# Mutating a minibinder against a DUF1902 protein

A tryptophan sits on a short helix of the DUF1902 domain-containing protein from Poribacteria bacterium, in a site that also takes in neighbouring loops and a strand. A 94-residue minibinder was modelled against this site. All structures and binding outcomes here came from computation, not experiment.

Target sequence: MEVENPKFKRKLFHLDVLIEKQTDCYTAHCLQLDLVTDGDTKADAEAMIVDAISEQITFAIENNLMDHLFQPAPPAEWRKLLYSNHTKKVTLDSEI

Starting binder: NYWKYSLDVLEKEIEKAIDKLEKEGKFDEDAYISLFELVQYIIFRYVIDSFQGKIEKAKKYEDKLKSIKSKAKSIGSKNKDLKVFFKKIIKLIN

Predicted starting complex, target first:
């Protein structure tokens, strides 16, 4: 009996956030939107990037700019995602 | 920005990246990153068009993702060196 493949979820944004430790902070970089935030701790950086993502998507919806929302980070950052275990997946409901 | 291509252009770019990886028979990081970004963009368009109620357009993106998934499985079964990388593409689409 063949198990049905997981269905691709409609209306959900599945975003990749690269978290990096810096000398004095943590940075969080959303690779699909090229958004960068920082925080004193990993948790702070994560909270800040979630807020920034929500604000960017809300702005795009309110201003009919959804076609401009995908602004990928430079290839170098995507390379880090291939080889890094310090990433976070962010899922946002499109109903926000 | 430059990724505002029509579906036809996106498909051609994906085929170029896949063909390069398949022809070389080994991992090419630049071709793979290009493919990875293109797949992410198609997923993003699927979500956006679904959110905006553009069901027929979203279906075209969904069909493309299914096609890419099948091709990734085929390449991964034929080439051990590429298998792990195309599994990552399949996981994105799932």

The binder faced the target mainly with its second helix, which held every mutated position except those in the N-terminal loop. Each trial mutated the parent, the best design so far, and was compared with it.

## Trial 1: Tyr41 to Leu, Phe44 to Met, Phe51 to Tyr

Binder Tyr41 lay against target Phe70, and Phe51 against target Ile61 and Ser94. Phe44 filled a patch formed by the target's Phe13, Leu15, Gln32, Leu33, Leu69 and Phe70. Predicted binding was weaker after the three mutations. No reliable pose emerged, leaving the cause unclear, although both rings beside Phe70 had been removed at once.

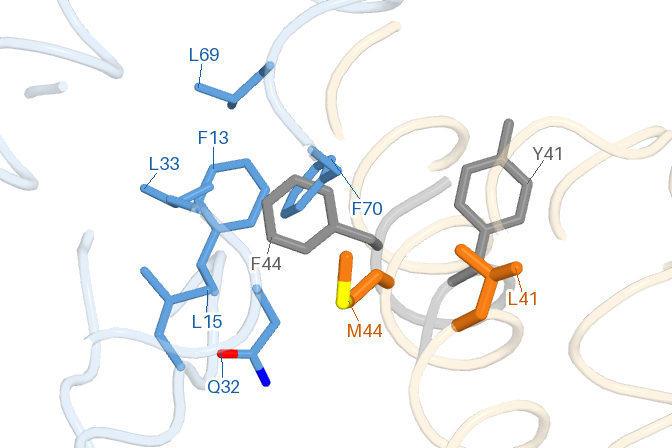
Phe44 to Met and Tyr41 to Leu near target Phe13, Leu33 and Phe70, with old side chains gray, new ones orange and target residues blue. In every panel, a dashed line is a polar contact in that particular model; a bond that most other predictions lack is treated as absent in the text.

## Trial 2: Ile43 to Pro, Phe44 to Met

Binder Ile43 had no lasting target contact, while Phe44 occupied its hydrophobic patch. Predicted affinity fell. The binder shifted, with Pro43 meeting target Phe13 and Met44 touching Gln32, Phe70 and Pro72. Proline lacks the backbone NH needed for helical hydrogen bonding, so it may have distorted the binding helix.

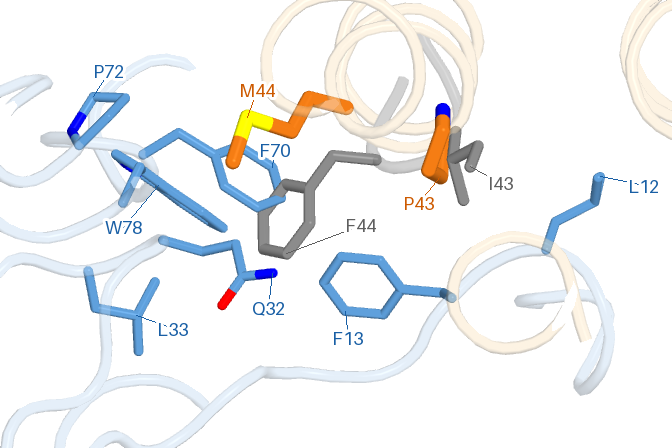
Phe44 to Met and Ile43 to Pro near target Phe13, Gln32, Phe70 and Pro72.

## Trial 3: Glu37 to Asp, Tyr41 to Pro

Binder Glu37 rested on target Trp78, and Tyr41 on target Phe70. The pair brought a large predicted loss, and the complex could not be modelled with confidence. Aspartate is shorter than glutamate and less suited to helices, and proline probably disturbed the helix further.

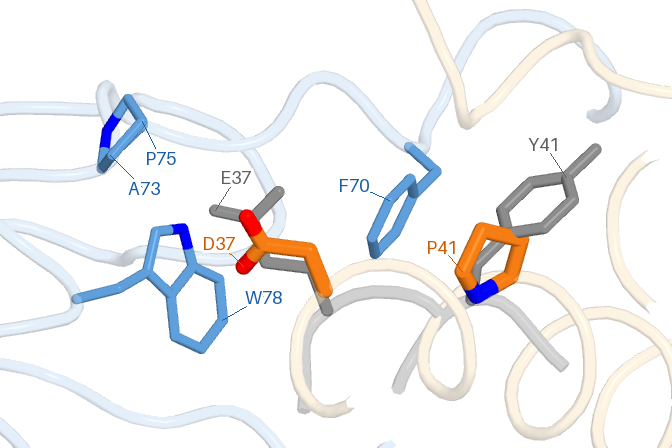
Glu37 to Asp and Tyr41 to Pro, laid onto the parent's pose beside target Phe70 and Trp78.

## Trial 4: Glu29 to Lys, Ile33 to Val, Ile43 to Lys

Binder Glu29 packed against target Arg79 and Tyr83, forming a salt bridge with the first and a hydrogen bond with the second. Ile33 touched target Arg79 and Leu82, and Ile43 had no regular partner. Predicted binding was much stronger, and all three mutations were carried forward.

The pose shifted. Lys29 lay against Tyr83 and hydrogen-bonded to it through its own backbone, while Val33 added Tyr83 to the old contacts. Lys43 still had no regular partner. Binder Phe27 and Tyr32 also reached Tyr83, and Phe36 reached target Leu82. Closer packing on this target helix may have outweighed the lost salt bridge, though no single mutation can be credited.

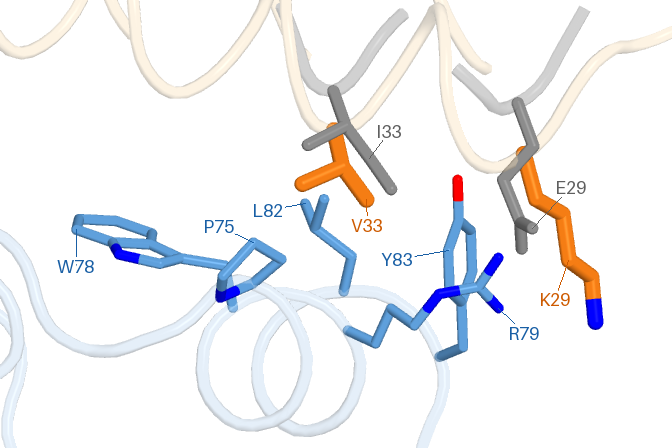
Ile33 to Val and Glu29 to Lys near target Arg79, Leu82 and Tyr83.

## Trial 5: Val33 to Ile, Tyr41 to Trp, Val47 to Ile

Binder Val33 touched target Arg79, Leu82 and Tyr83. Tyr41 touched target Phe70, and Val47 met Lys11, Leu12, Phe13 and Ile96. Predicted affinity dropped sharply, with no dependable pose to inspect. Every replacement was larger, so crowding is one possible explanation.

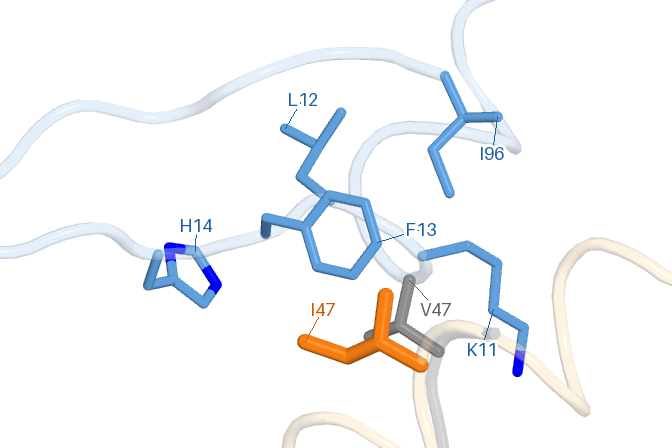
Val47 to Ile, laid onto the parent's pose near target Lys11, Leu12, Phe13 and Ile96.

## Trial 6: Glu37 to Asp, Gln40 to Met, Ser50 to Asp

Binder Gln40 hydrogen-bonded to target Asp16 and Gln32 while packing against Phe70 and Trp78. Glu37 also touched Trp78, and Ser50 touched target Lys11. The combination was predicted to be strongly deleterious.

In a different pose, Asp37 formed a salt bridge with target Arg79, and Asp50 with Lys11. Met40 retained only Trp78. The new charge pairs apparently could not compensate for losing the original fit, including hydrogen bonds that methionine cannot replace.

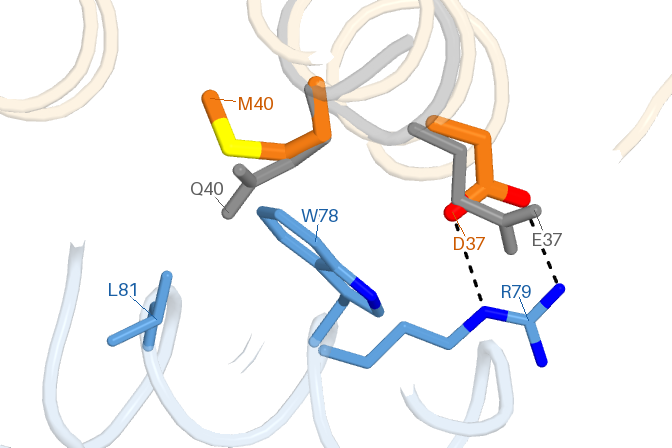
Gln40 to Met and Glu37 to Asp near target Trp78 and Arg79, with the old binder laid onto the new pose.

## Trial 7: Glu37 to Met, Arg45 to Gln

Binder Glu37 lay on target Trp78, and Arg45 formed a salt bridge with target Asp67. Predicted affinity rose, and the new parent included both mutations.

Met37 kept Trp78 and reached target Pro72 and Pro75, and binder Val33 also gained Pro75. Gln45 only grazed Phe70. A flexible, nonpolar side chain probably suited the proline and tryptophan rings better than a carboxylate did, although the two mutations were not tested separately.

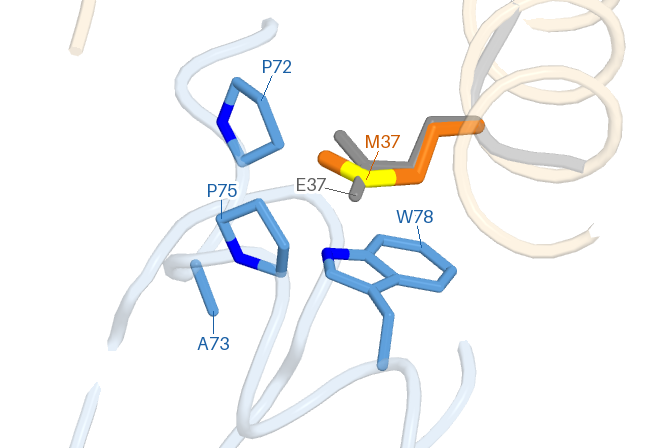
Glu37 to Met near target Pro72, Pro75 and Trp78.

## Trial 8: Asn1 to Gln, Phe36 to Leu, Phe44 to Ile

Binder Asn1 brushed target Gln71 and Pro72. Phe36 covered target Trp78, Leu81 and Leu82, and Phe44 filled the patch between Phe13 and Phe70. The result was a predicted loss.

Gln1 remained marginal, Leu36 kept only Trp78, and Ile44 kept only Gln32 and Phe70. Binder Phe27 and Lys29 traded Tyr83 for Leu82. The shorter side chains seemed unable to span the surfaces that the rings had covered.

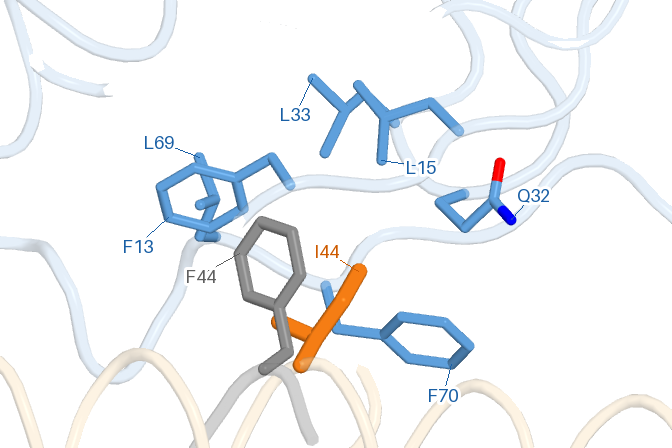
Phe44 to Ile near target Phe13, Leu15, Gln32, Leu33, Leu69 and Phe70.

## Trial 9: Phe36 to Tyr, Phe44 to Arg, Gln45 to Tyr

Binder Phe36 and Phe44 sat on their largely nonpolar patches, while Gln45 skimmed target Phe70. Predicted binding was far weaker, and the binder's placement became uncertain. Burying arginine's charge among leucines and phenylalanines would be costly, but either new tyrosine could also have contributed.

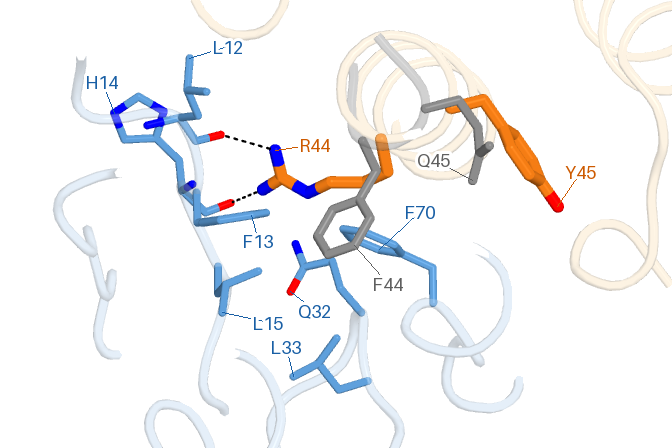
Phe44 to Arg and Gln45 to Tyr near target Phe13, Leu15, Leu33 and Phe70.

## Trial 10: Tyr2 to His, Ile48 to Val

Binder Tyr2 leaned on target His68, and Ile48 on target Phe13 and Met66. The pair was predicted to be roughly neutral, and the parent was retained. His2 kept its contact and added a hydrogen bond to His68, while Val48 kept the same partners. Both replacements appeared to preserve the roles of the original residues.

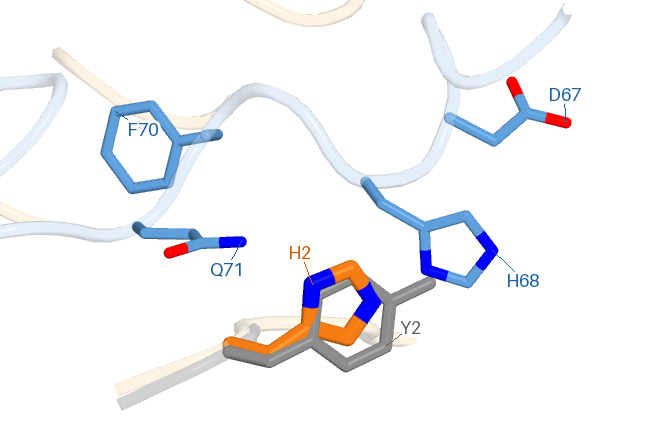
Tyr2 to His near target Asp67, His68 and Phe70.

## Trial 11: Tyr2 to Trp, Phe36 to Ala

Binder Tyr2 touched target His68, and Phe36 spanned target Trp78, Leu81 and Leu82. Predicted affinity was much lower. Neither new residue held a steady contact, and the hydrogen bonds from binder Lys29 to Tyr83 and Gln40 to Asp16 disappeared. Replacing a ring with a methyl group probably left a gap that loosened the surrounding interface.

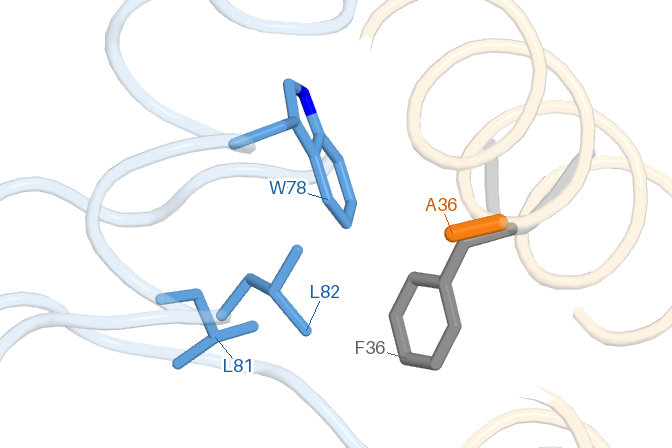
Phe36 to Ala near target Trp78, Leu81 and Leu82.

## Trial 12: Asn1 to Glu, Tyr2 to Leu, Tyr46 to Asp

Binder Asn1 lightly touched target Gln71 and Pro72, Tyr2 met target His68, and Tyr46 had no consistent partner. Predicted affinity fell. None of the replacements engaged the target steadily. Losing His68 may have mattered, as may aspartate's poor helix propensity, but the contacts did not settle the cause.

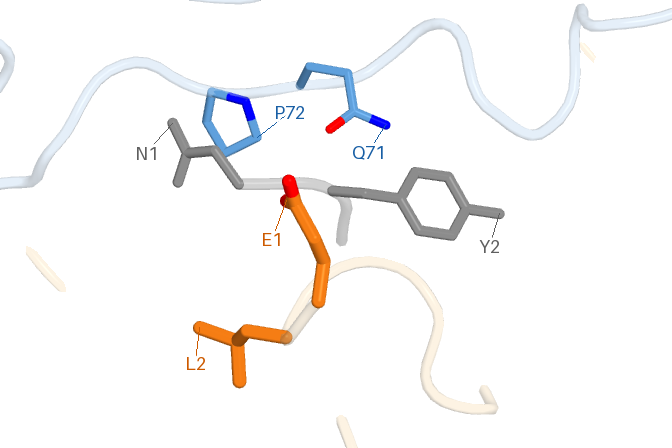
Tyr2 to Leu and Asn1 to Glu near target Gln71 and Pro72, with the old binder laid onto the new pose.

## Trial 13: Gln40 to Arg, Tyr46 to Phe, Phe51 to Leu

Binder Gln40 linked target Asp16 and Gln32, Tyr46 had no lasting contact, and Phe51 rested on target Ile61 and Ile96. A large predicted loss followed.

Arg40 formed a salt bridge with Asp16 and kept Trp78, but lost Gln32 and Phe70. Phe46 stayed unengaged, and Leu51 moved to target Leu12, Phe13 and Met66. Arginine may have been too long for glutamine's place, while leucine did not reproduce the ring's packing.

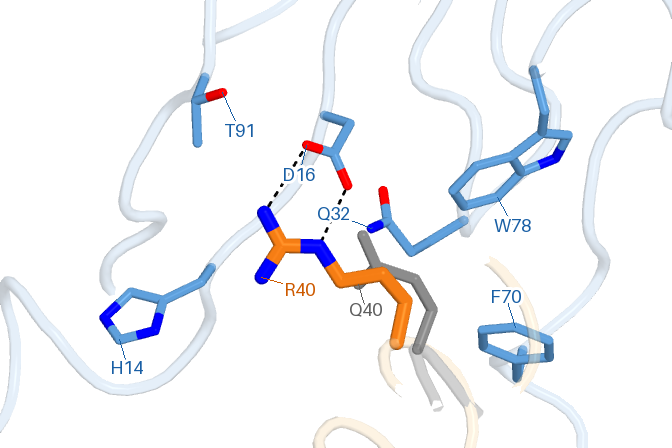
Gln40 to Arg near target Asp16, Gln32, Phe70 and Trp78.

## Trial 14: Lys43 to Phe, Val47 to Ala

Binder Lys43 grazed target His14, and Val47 lay against target Leu12 and Phe13. These mutations were predicted to be deleterious. Phe43 found no steady partner, and Ala47 kept valine's neighbours. The hydrogen bonds from binder Lys29 to Tyr83 and Gln40 to Asp16 were lost, perhaps because thinner packing on the strand let the helix settle differently.

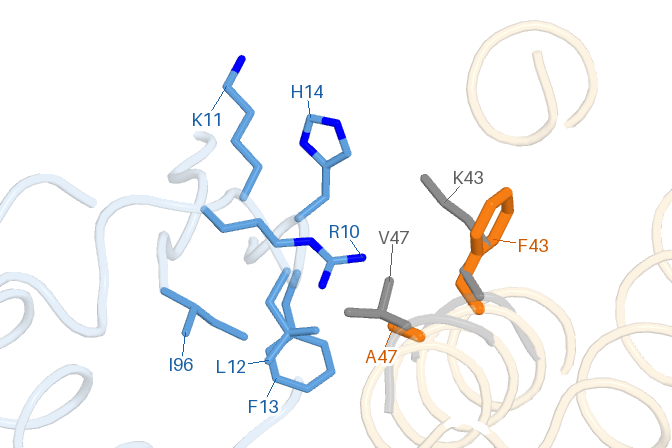
Val47 to Ala and Lys43 to Phe near target Leu12, Phe13 and His14.

## Trial 15: Trp3 to Gln, Lys29 to Ala, Gln40 to Ser

Binder Trp3 covered target Phe70 and Pro72, Lys29 held target Tyr83, and Gln40 bonded to Asp16 and Gln32. Predicted binding was weaker.

Gln3 hydrogen-bonded to the backbone of Phe70, and Ala29 merely brushed Arg79 and Leu82. Ser40 kept Gln32 and Trp78 but lost Asp16 and Phe70. All three side chains were smaller, so the cost was probably shared.

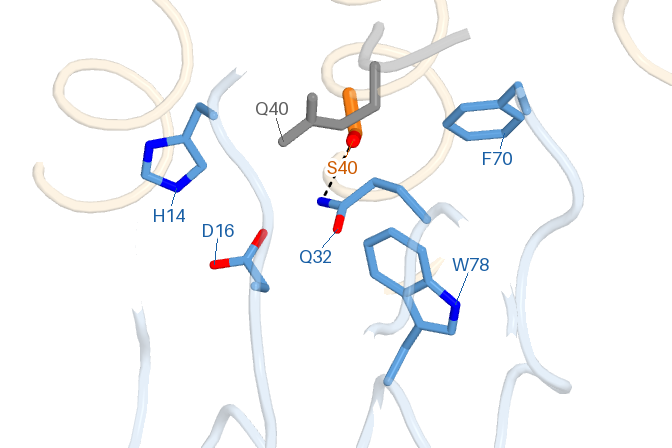
Gln40 to Ser near target Asp16, Gln32, Phe70 and Trp78.

## Trial 16: Gln40 to Asn, Tyr41 to Leu

Binder Gln40 hydrogen-bonded to target Asp16 and Gln32, and both it and Tyr41 touched target Phe70. Predicted affinity fell steeply. Leu41 still met Phe70 and added Pro72, but Asn40 kept only Trp78. Asparagine carries the same amide on a shorter stem, suggesting that reach mattered at position 40, though the loss of the tyrosine ring may also have counted.

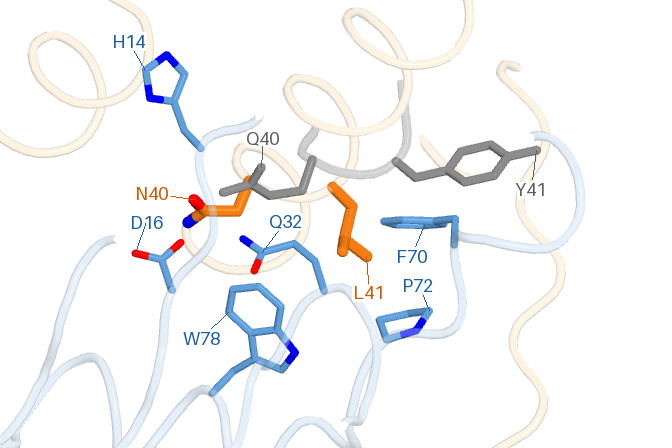
Gln40 to Asn and Tyr41 to Leu near target Asp16, Gln32, Phe70 and Trp78.

## Trial 17: Phe44 to Met, Tyr46 to Gln

Binder Phe44 filled the patch between target Phe13 and Phe70, while Tyr46 had no regular partner. Predicted affinity was essentially unchanged, and the parent was kept.

Met44 retained Phe13, Gln32, Leu69 and Phe70, giving up Leu15 and Leu33, and Gln46 remained unengaged. Methionine seemed long and flexible enough to stand in for the ring. The predicted losses in trials 1 and 2 may therefore have owed more to the accompanying mutations.

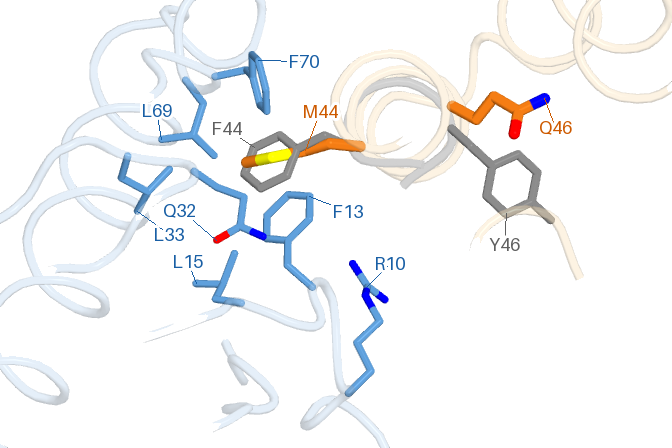
Phe44 to Met and Tyr46 to Gln near target Phe13, Gln32, Leu69 and Phe70.

## The resulting design

The best design came from trial 7. It combined Glu29 to Lys, Ile33 to Val, Ile43 to Lys, Glu37 to Met and Arg45 to Gln. Its interface was modelled with confidence, and its predicted affinity was far higher than that of the starting binder.

Final binder: NYWKYSLDVLEKEIEKAIDKLEKEGKFDKDAYVSLFMLVQYIKFQYVIDSFQGKIEKAKKYEDKLKSIKSKAKSIGSKNKDLKVFFKKIIKLIN

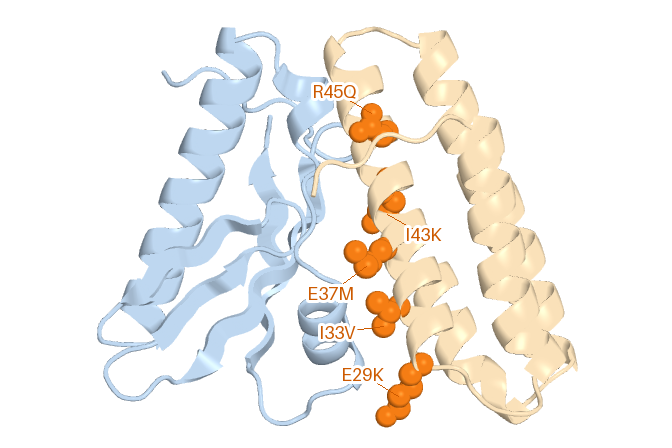
The final complex, with the target pale blue, the binder pale orange and the side chains that differ from the start as orange spheres.

## What this target wants from a binder

The predictions favored a helix with a closely fitted, mostly nonpolar face. At binder position 36, they favored phenylalanine across target Trp78, Leu81 and Leu82. Position 44 suited phenylalanine or methionine between target Phe13 and Phe70. The leading design also had Met37 against the target's prolines, and Lys29 and the compact Val33 beside target Tyr83.

Position 40 was the polar anchor, where glutamine reached both Asp16 and Gln32 of the target. Every variant replacing it had lower predicted affinity, as did those replacing Tyr41, Val47 or Phe51, although each carried other mutations too. Positions 2, 46 and 48 tolerated histidine, glutamine and valine, respectively.

The predictions argued against proline in the binding helix, charge in the hydrophobic patch, and shortening the side chains at positions 36 and 40. They generally favored preserving packing and well-placed hydrogen bonds over adding salt bridges.